Mutating a nanobody against a Pseudomonas aldoketomutase

The surface that this nanobody covers on its target, an aldoketomutase from Pseudomonas, is made of two helical stretches, a short piece of strand and the neighboring loops. One side is rich in aspartates, while the other mixes nonpolar side chains with exposed backbone and small polar groups.

Target sequence: MSKFLHTMIRVGDLDASMSFYGQAFDLQESHRLEFDDFSLVYLRDQQSGAEIELTWNKGQDSYTHGSGYGHVAFAVEDLDLHHARLSEIGLSPAPIKEFKRGEEMLARFFFIQDPDGYKIEVLQRAGHYQ

Starting nanobody (VHH) sequence: EVKLVESGGGLVQPGGSLRLSCAASGFIFSKYIMGWYRQTPGKQRDLVADINFVAETRYGDSVKGRFTISRDNTKNTVYLQMNSLKPEDTAVYYCARLLYRKSGLYYYWGQGTQVTVSS

The predicted pose of the binder on its target:
């Protein structure tokens, strides 16, 4: 039996990333490992216990994401309110979109990017997205 | 050490123009919101403009249409182009680095540059 723990992203600036995930999604630092040339910081989602692992490498300010990187996703209770709050604090969420098949609403969502350009999907908690 | 060094202030006649610059060091410039604030004696610092890490801008109501903020991430510099200056624009102008727009607790400030608009 396995348990999903975290996904990892490489970041150029720990303070910027920690502030972004804390303000946007209320992720909190749960663990930190610091070494001479790199650091690992774990940001925990209190609802699920899953984490984003931030990897900081000394001297590396930016990263390319390749052609195959996708995104991580969060579900929120009130998508419109969440979108408005992120806009107000200057994080520039993309416009809310609907994903439909015919008349069936499959999802309501928007994207936002973090300080390193990693895209994040934010979905209205509903249906499959719990 | 985070450093923000403003330049470009001075004396100008009403209707004139000035361009402020803020040279930044000690952090990865491209990942932060950069802003300009201004303060007259006895008052709090007021937002003039800011520009976030995806280059979206916000302006104070009294400067919309007259001032333009921009950034050059290759030179770690944020600029404020001030056109159609009025006496009411007289203030000390401060460069700021922000993580997000709502809390002064996360702001780093430059030393300020004086702008005086008078005939």
């Amino acid at each position: 039996m396995s348990k999903f723990l975290h996904t990892m992203i490489r970041v150029g600036d720990l303070d910027a990333s920690m502030s972004f995930y804390g303000q946007a999604f209320d992720l909190q630092e749960s663990h930190r490992l610091e070494f001479d040339d790199f650091s690992l910081v774990y940001l925990r989602d209190q609802q699920s216990g899953a984490e984003i692992e931030l990897t900081w490498n000394k001297g590396q300010d930016s990263y390319t994401h390749g052609s195959g990187y996708g995104h991580v996703a969060f579900a929120v209770e009130d998508l419109d309110l969440h979108h408005a709050r992120l806009s107000e604090i200057g994080l520039s969420p993309a416009p809310i979109k609907e994903f439909k098949r015919g008349e069936e609403m499959l999802a309501r969502f928007f994207f936002i990017q973090d300080p390193d350009g990693y895209k994040i999907e934010v979905l209205q908690r509903a249906g499959h997205y719990q | 050490e985070v450093k923000l060094v403003e330049s470009g202030g001075g004396l100008v006649q009403p209707g004139g123009s000035l361009r402020l610059s803020c040279a930044a060091s000690g952090f990865i410039f491209s990942k932060y919101i950069m802003g300009w604030y201004r303060q007259t004696p006895g008052k709090q610092r007021d937002l003039v403009a800011d520009i976030n890490f995806v280059a979206e801008t916000r302006y104070g109501d009294s400067v919309k249409g007259r001032f333009t903020i921009s950034r050059d991430n290759t030179k770690n510099t944020v600029y404020l182009q001030m056109n159609s200056l009025k006496p009411e624009d007289t203030a000390v102008y401060y460069c700021a680095r922000l993580l997000y727009r709502k809390s002064g607790l996360y702001y780093y400030w430059g030393q300020g540059t004086q702008v005086t608009v008078s005939s």

The structures and effects on binding described here are a prediction model's presumably sensible guesses, and none has been measured. Residues are numbered sequentially along each chain, without an antibody numbering scheme.

The binder reaches the target with its three complementarity-determining loops, CDR1, CDR2 and CDR3. Each variant carries one mutation in the binder and is compared with the incumbent, the best design so far, from which it is made. The notation p.Lys31Val means that lysine 31 becomes valine.

1. The mutation p.Lys31Val replaces a CDR1 lysine that lies against the target's Gly12, Asp13 and Pro115, hydrogen-bonds to the backbone of Asp61 and forms a salt bridge with Asp116. The calculation strongly disfavors it, and the starting design remains the incumbent. The variant cannot be placed reliably on the target, so its contacts are unknown. A short, nonpolar valine presumably cannot serve the lysine's polar partners.

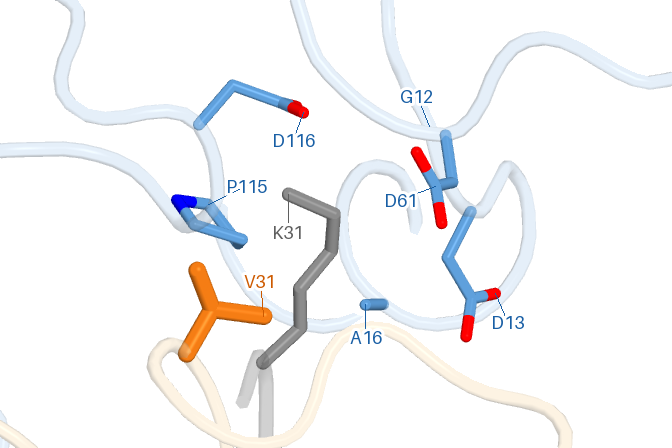
Close-up of p.Lys31Val, with the old side chain in gray, the new one in orange and target residues, including Asp13, Asp61 and Asp116, in blue. Here and below, any dashes link polar atoms that lie close in one sampled model; some don't hold up in repeat predictions, and the text doesn't count them.

2. In p.Tyr32Ile, the binder exchanges a CDR1 tyrosine that hydrogen-bonds to the target's Asp13 and rests against both Asp13 and Ala16. The predicted effect is strongly negative. No dependable pose emerges. Isoleucine has neither the hydroxyl nor the flat ring, and the loss of either could be responsible.

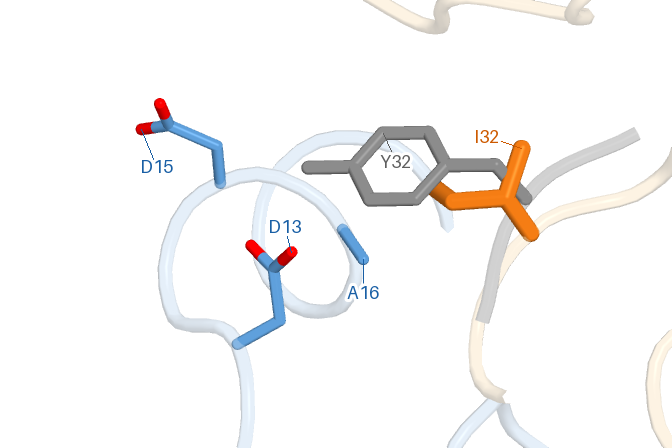
The site of p.Tyr32Ile, with target residues Asp13, Asp15 and Ala16.

3. In CDR2, p.Glu56Ser shortens a glutamate that hydrogen-bonds to the target's Ser92. This is predicted to impair binding, and the incumbent stays. The variant's position on the target is uncertain. Serine can form hydrogen bonds too, but it may be too short to reach this target loop at all.

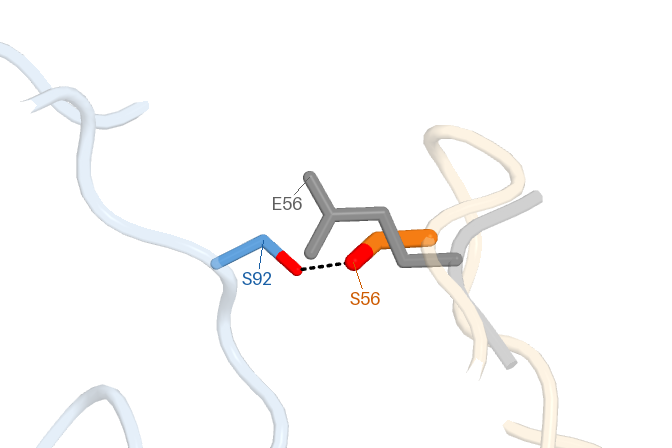
The mutation p.Glu56Ser beside the target's Ser92.

4. With p.Lys31His, an imidazole ring takes the place of the lysine that links the target's Asp61 backbone and Asp116 side chain. The modelled interface deteriorates sharply, leaving no trustworthy contacts to inspect. Histidine is shorter and mostly uncharged at neutral pH, and this incumbent may have too little support elsewhere to spare the lysine's bonds.

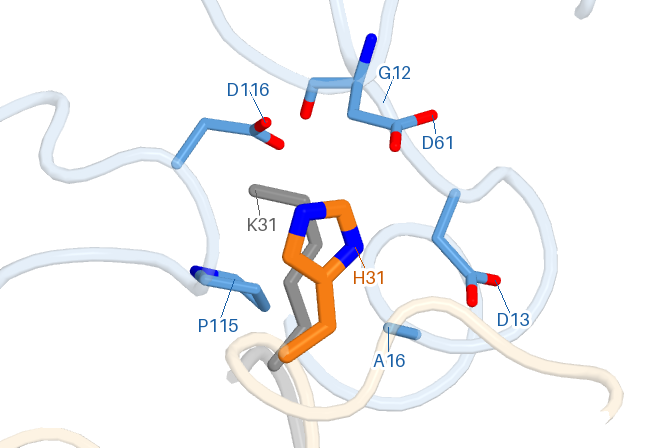
The p.Lys31His variant laid onto the incumbent's pose, near target residues Asp61, Pro115 and Asp116.

5. The mutation p.Val54Leu enlarges a CDR2 valine that only grazes the target's Ser92 and Gln113. It is disfavored by the calculation. No reliable arrangement of the complex is found, and the valine's faint contacts do not explain the result. Its compact, branched shape may help to set the conformation of the loop.

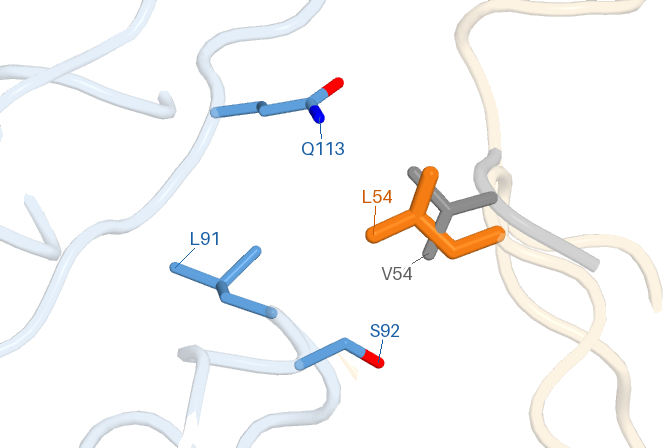
The site of p.Val54Leu, with target residues Leu91, Ser92 and Gln113.

6. Next door, p.Phe53Asn puts a small amide where a phenyl ring sits against the target's Leu91, Asp114 and Pro115. The change is predicted to destabilize the complex severely. The binder has no well-defined placement afterward. The ring probably shields the nonpolar leucine and proline from water, which a small polar side chain would do poorly.

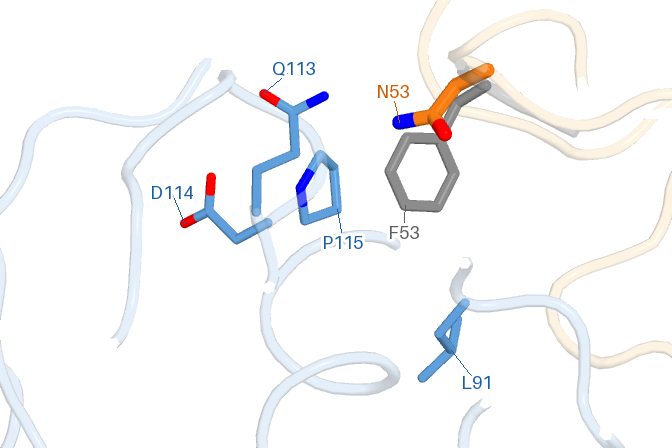
The p.Phe53Asn variant overlaid on the incumbent's pose, with target residues Leu91, Asp114 and Pro115.

7. In p.Lys31Leu, leucine replaces the lysine that runs past the target's Gly12, Asp13 and Pro115 to pair with Asp116. The predicted effect is large and negative, and the pose is unresolved. Leucine offers plenty of hydrocarbon but no hydrogen-bond donor, which suggests that nonpolar contact alone is insufficient among these aspartates.

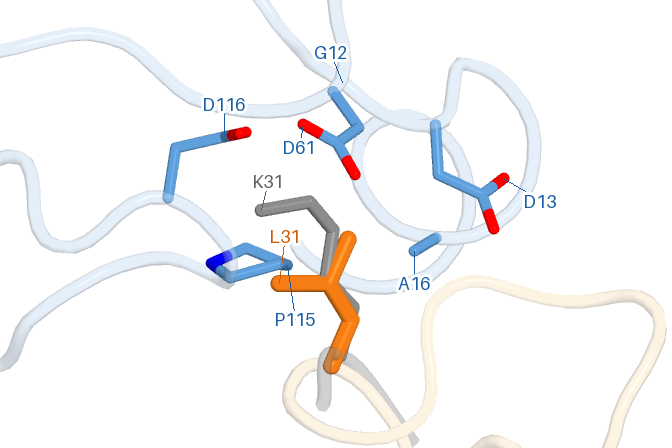
The mutation p.Lys31Leu among target residues Gly12, Asp13, Pro115 and Asp116.

8. The mutation p.Val54Asn brings a polar side chain of similar size to the position that brushes the target's Ser92 and Gln113. Binding is predicted to be greatly impaired. There is no credible pose from which to read a cause. Since leucine is also disfavored, though less so, both the shape and the nonpolar character of valine may matter.

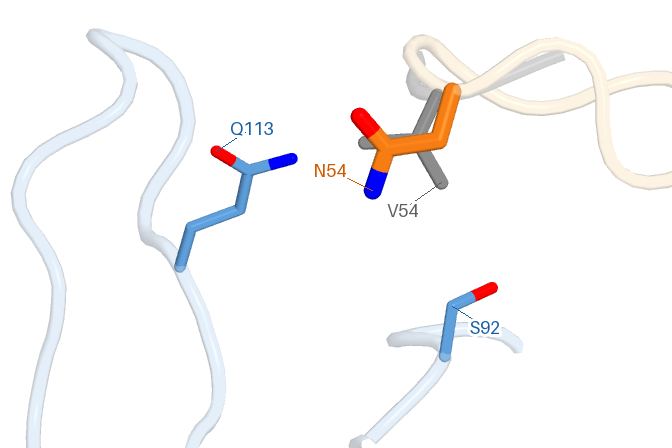
The p.Val54Asn variant superimposed on the incumbent's pose, beside target residues Ser92 and Gln113.

9. In CDR3, p.Tyr100Thr trims a tyrosine that leans on Gln23, in a helix of the target. The calculation disfavors this heavily and cannot settle on a placement for the binder. Threonine keeps a hydroxyl but holds it close to the backbone, so the reach or the broad face of the ring is probably what is missed.

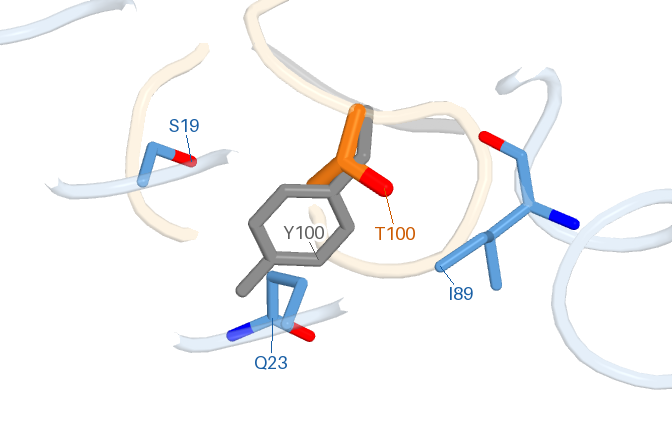
The p.Tyr100Thr variant laid onto the incumbent's pose, with target residues Ser19, Gln23 and Ile89.

10. With p.Asn52Tyr, a large aromatic residue replaces the CDR2 asparagine that hydrogen-bonds to the target's Ser92 and to the backbone of Gly90. The modelled interface deteriorates greatly, and new contacts cannot be assigned. A small amide can both donate and accept hydrogen bonds at close range, whereas tyrosine likely loses that geometry and crowds the target loop.

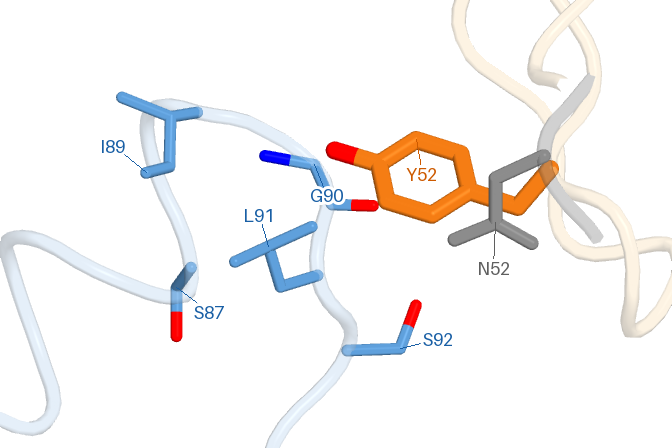
The p.Asn52Tyr variant overlaid on the incumbent's pose, near target residues Gly90, Leu91 and Ser92.

11. The mutation p.Lys31Phe substitutes a phenyl ring for the lysine that touches the target's Pro115 and bonds to Asp61 and Asp116. A major destabilization of the complex is predicted, with no secure pose. Aromatic rings often stack well on proline, but here a bulky group with no donor presumably suits the surrounding carboxylates poorly.

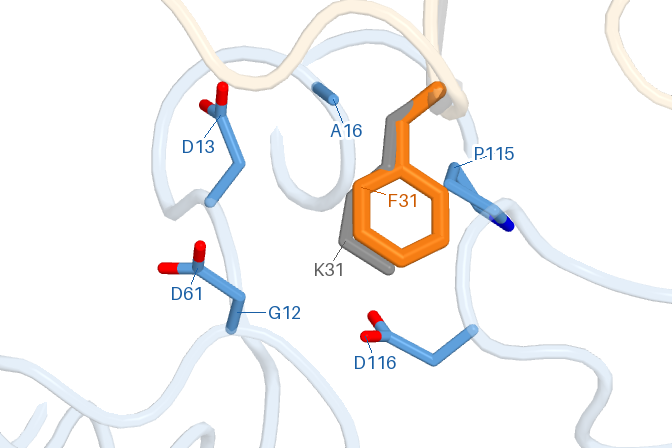
The p.Lys31Phe variant superimposed on the incumbent's pose, with target residues Asp13, Pro115 and Asp116.

12. In p.Glu56His, histidine replaces the glutamate that hydrogen-bonds to the target's Ser92. The predicted effect is about neutral, so the incumbent is retained. His56 makes only glancing contact with Ser92, and the binder's Ile28 and Lys31 lose touch with the target's Gly12. The hydrogen bond and the negative charge therefore seem dispensable. Given the result with serine, side-chain size may count for more.

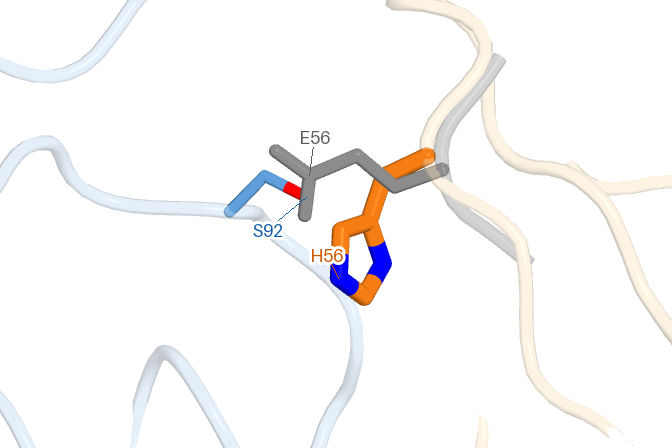
The mutation p.Glu56His beside the target's Ser92.

13. The mutation p.Tyr100Arg places a long, positively charged side chain where tyrosine meets the target's Gln23. It is predicted to impair binding severely. The variant's binding geometry is undetermined. With threonine and arginine both disfavored, neither a hydroxyl nor length alone appears to stand in for the aromatic side chain.

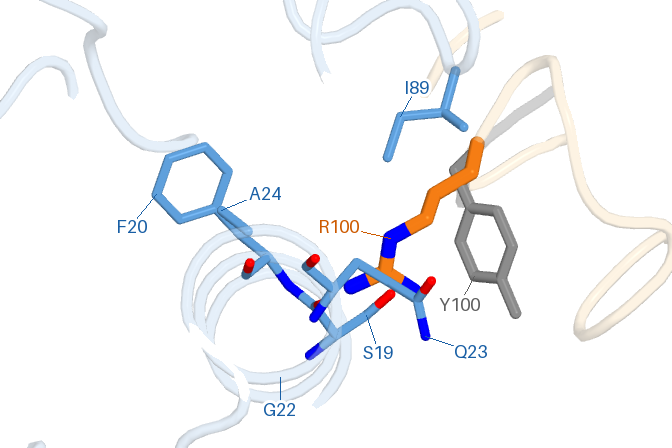
The p.Tyr100Arg variant laid onto the incumbent's pose, near target residues Ser19, Phe20, Gln23 and Ile89.

14. In CDR1, p.Ile28Thr changes an isoleucine that lies against the target's Gly12, Asp13 and Asp61. The calculation strongly favors this variant, which becomes the incumbent. Thr28 hydrogen-bonds to the backbone of Gly12, bonds to Asp13 through both its side chain and its backbone, and stays in contact with Asp61. Elsewhere, the binder's Lys31 trades contact with the target's Gly12 for closer packing against Asp116, and the binder's Phe53 reaches the target's Phe20. The likely reason for the gain is that threonine keeps a branched shape while giving a polar patch the hydrogen-bond partner that isoleucine's side chain cannot supply.

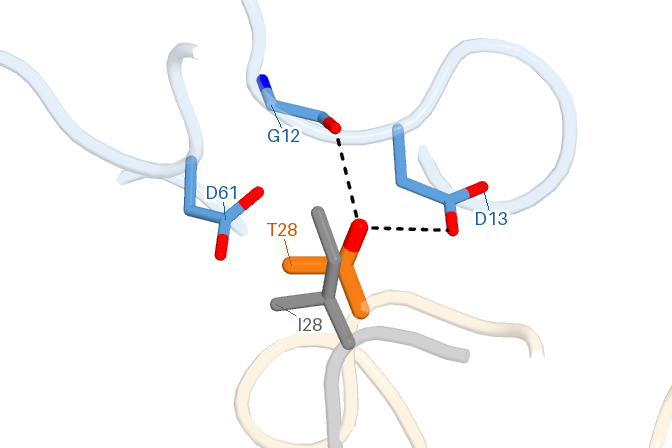
The site of p.Ile28Thr, with target residues Gly12, Asp13 and Asp61.

15. The mutation p.Lys31His is now made in the design carrying Thr28, where the lysine contacts the target's Asp13 and Pro115, bonds to the Asp61 backbone and forms its salt bridge with Asp116. Predicted binding is essentially unchanged, and the lysine is kept. His31 preserves the packing and hydrogen-bonds to Asp116, although the salt bridge and the bond to Asp61 are gone. The same mutation is strongly disfavored in variant 4, and the two variants differ only at position 28. Thr28 plausibly anchors CDR1 well enough to tolerate the exchange, a reminder that a mutation's effect depends on its background.

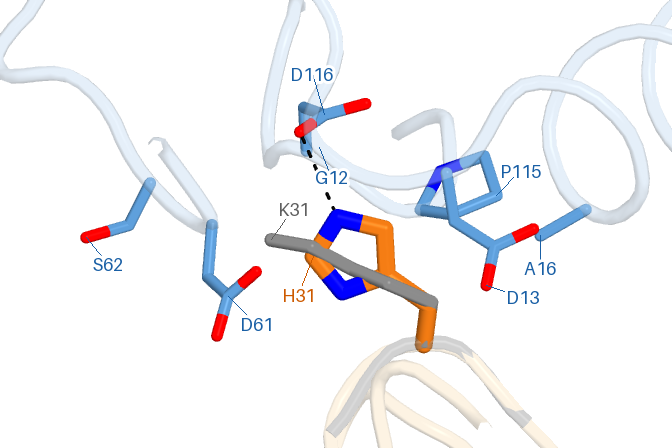
The mutation p.Lys31His among target residues Asp13, Asp61, Pro115 and Asp116.

16. With p.Lys31Arg, a guanidinium group replaces the amine that engages the target's Asp61 backbone and Asp116. The predicted effect is negative. Arg31 reproduces the lysine's contacts, salt bridge included, but the binder's Thr28 no longer rests against the target's Asp61. The bulkier group may disturb the neighboring fit, so conserving charge does not guarantee an equivalent interface.

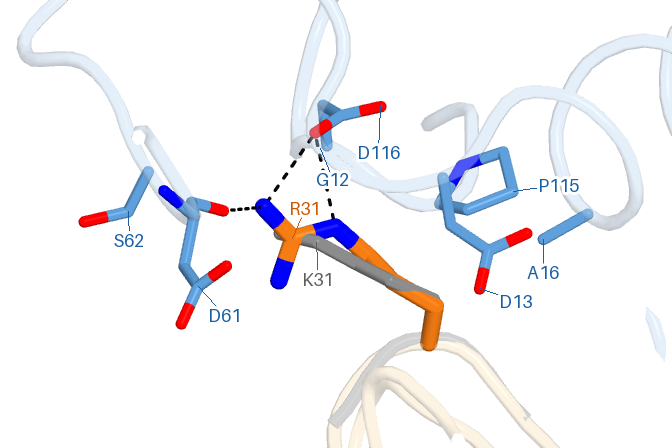
The site of p.Lys31Arg, with target residues Asp13, Asp61, Ser62 and Asp116.

17. In p.Lys31Tyr, a phenol takes over from the lysine that sits among the target's Asp13, Asp61, Pro115 and Asp116. This is predicted to destabilize the complex greatly. Even with Thr28 present, no convincing pose is obtained. Tyrosine can donate a hydrogen bond, but its large, rigid ring probably cannot position the donor as lysine or the smaller histidine does.

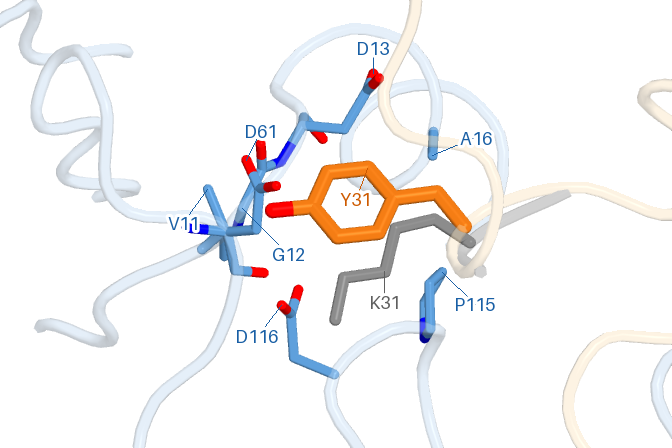
The p.Lys31Tyr variant overlaid on the incumbent's pose, near target residues Asp13, Asp61, Pro115 and Asp116.

18. The mutation p.Lys102Ser shortens a CDR3 lysine that lies against the target's Glu88 and Ile89 in the starting design but only skims Glu88 in the incumbent. The modelled interface improves greatly, and the variant becomes the incumbent. Ser102 has no persistent contact with the target, yet the binder's Leu99 now meets the target's Ala16, and the binder's Tyr100 meets the target's Ile89. The benefit therefore appears indirect: removing a long, little-used side chain may let CDR3 settle closer to the helices.

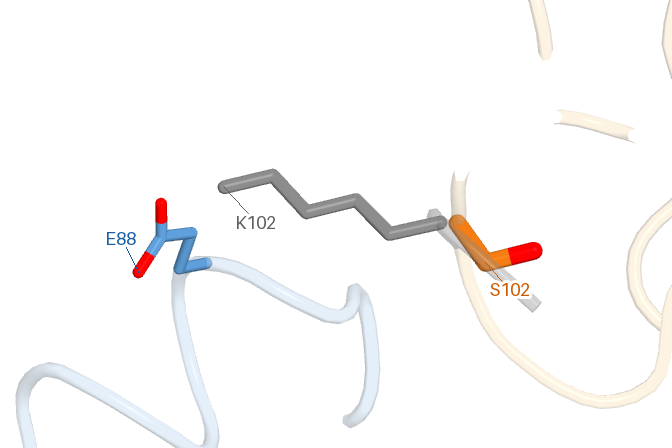
The mutation p.Lys102Ser beside the target's Glu88.

The best design overall carries p.Ile28Thr and p.Lys102Ser. The calculation strongly favors it over the starting nanobody, and its interface is predicted with confidence.

Final sequence: EVKLVESGGGLVQPGGSLRLSCAASGFTFSKYIMGWYRQTPGKQRDLVADINFVAETRYGDSVKGRFTISRDNTKNTVYLQMNSLKPEDTAVYYCARLLYRSSGLYYYWGQGTQVTVSS

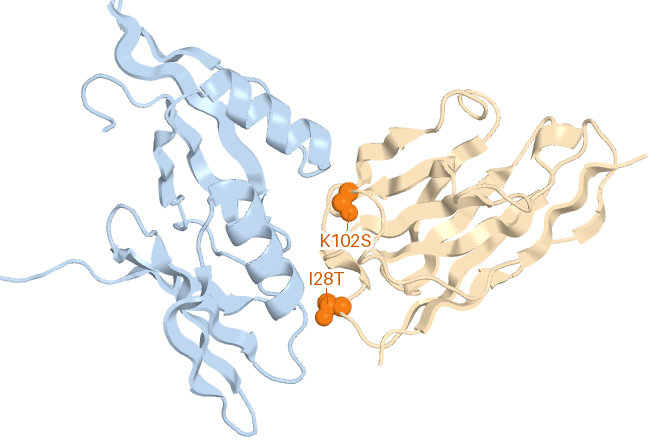
The whole final complex, with the target in pale blue, the binder in pale orange and the side chains that differ from the start as orange spheres.

On the aspartate-rich side of this target, the predictions favor well-placed hydrogen-bond donors in CDR1. Threonine at binder position 28 serves the target's Gly12 and Asp13, tyrosine at 32 also bonds to Asp13, and lysine at 31 reaches Asp116 and the Asp61 backbone. Histidine matches that lysine only when Thr28 is present. Arginine is disfavored there, and the nonpolar residues and tyrosine much more so.

In CDR2, the predictions favor a small amide at position 52, facing the target's Gly90 and Ser92, and an aromatic ring at 53, against the target's Phe20, Leu91 and Pro115. Binder position 54 does best with valine despite its faint contacts, while position 56 accepts glutamate or histidine better than the shorter serine.

In CDR3, the favored design rests Leu99 on the target's Ala16 and Ser19, and Tyr100 on the target's Ile89 and Gln23, with a hydrogen bond to the latter. The binder's Arg101 pairs backbone to backbone with Ile89, although the side-chain preferences at 99 and 101 are untested. Position 100 prefers its aromatic ring, and position 102 prefers a small serine to lysine, even with a target glutamate nearby. Across the site, the predictions argue against giving up the aromatic contacts, setting purely nonpolar side chains among the aspartates, and adding bulk where a small residue already makes close hydrogen bonds.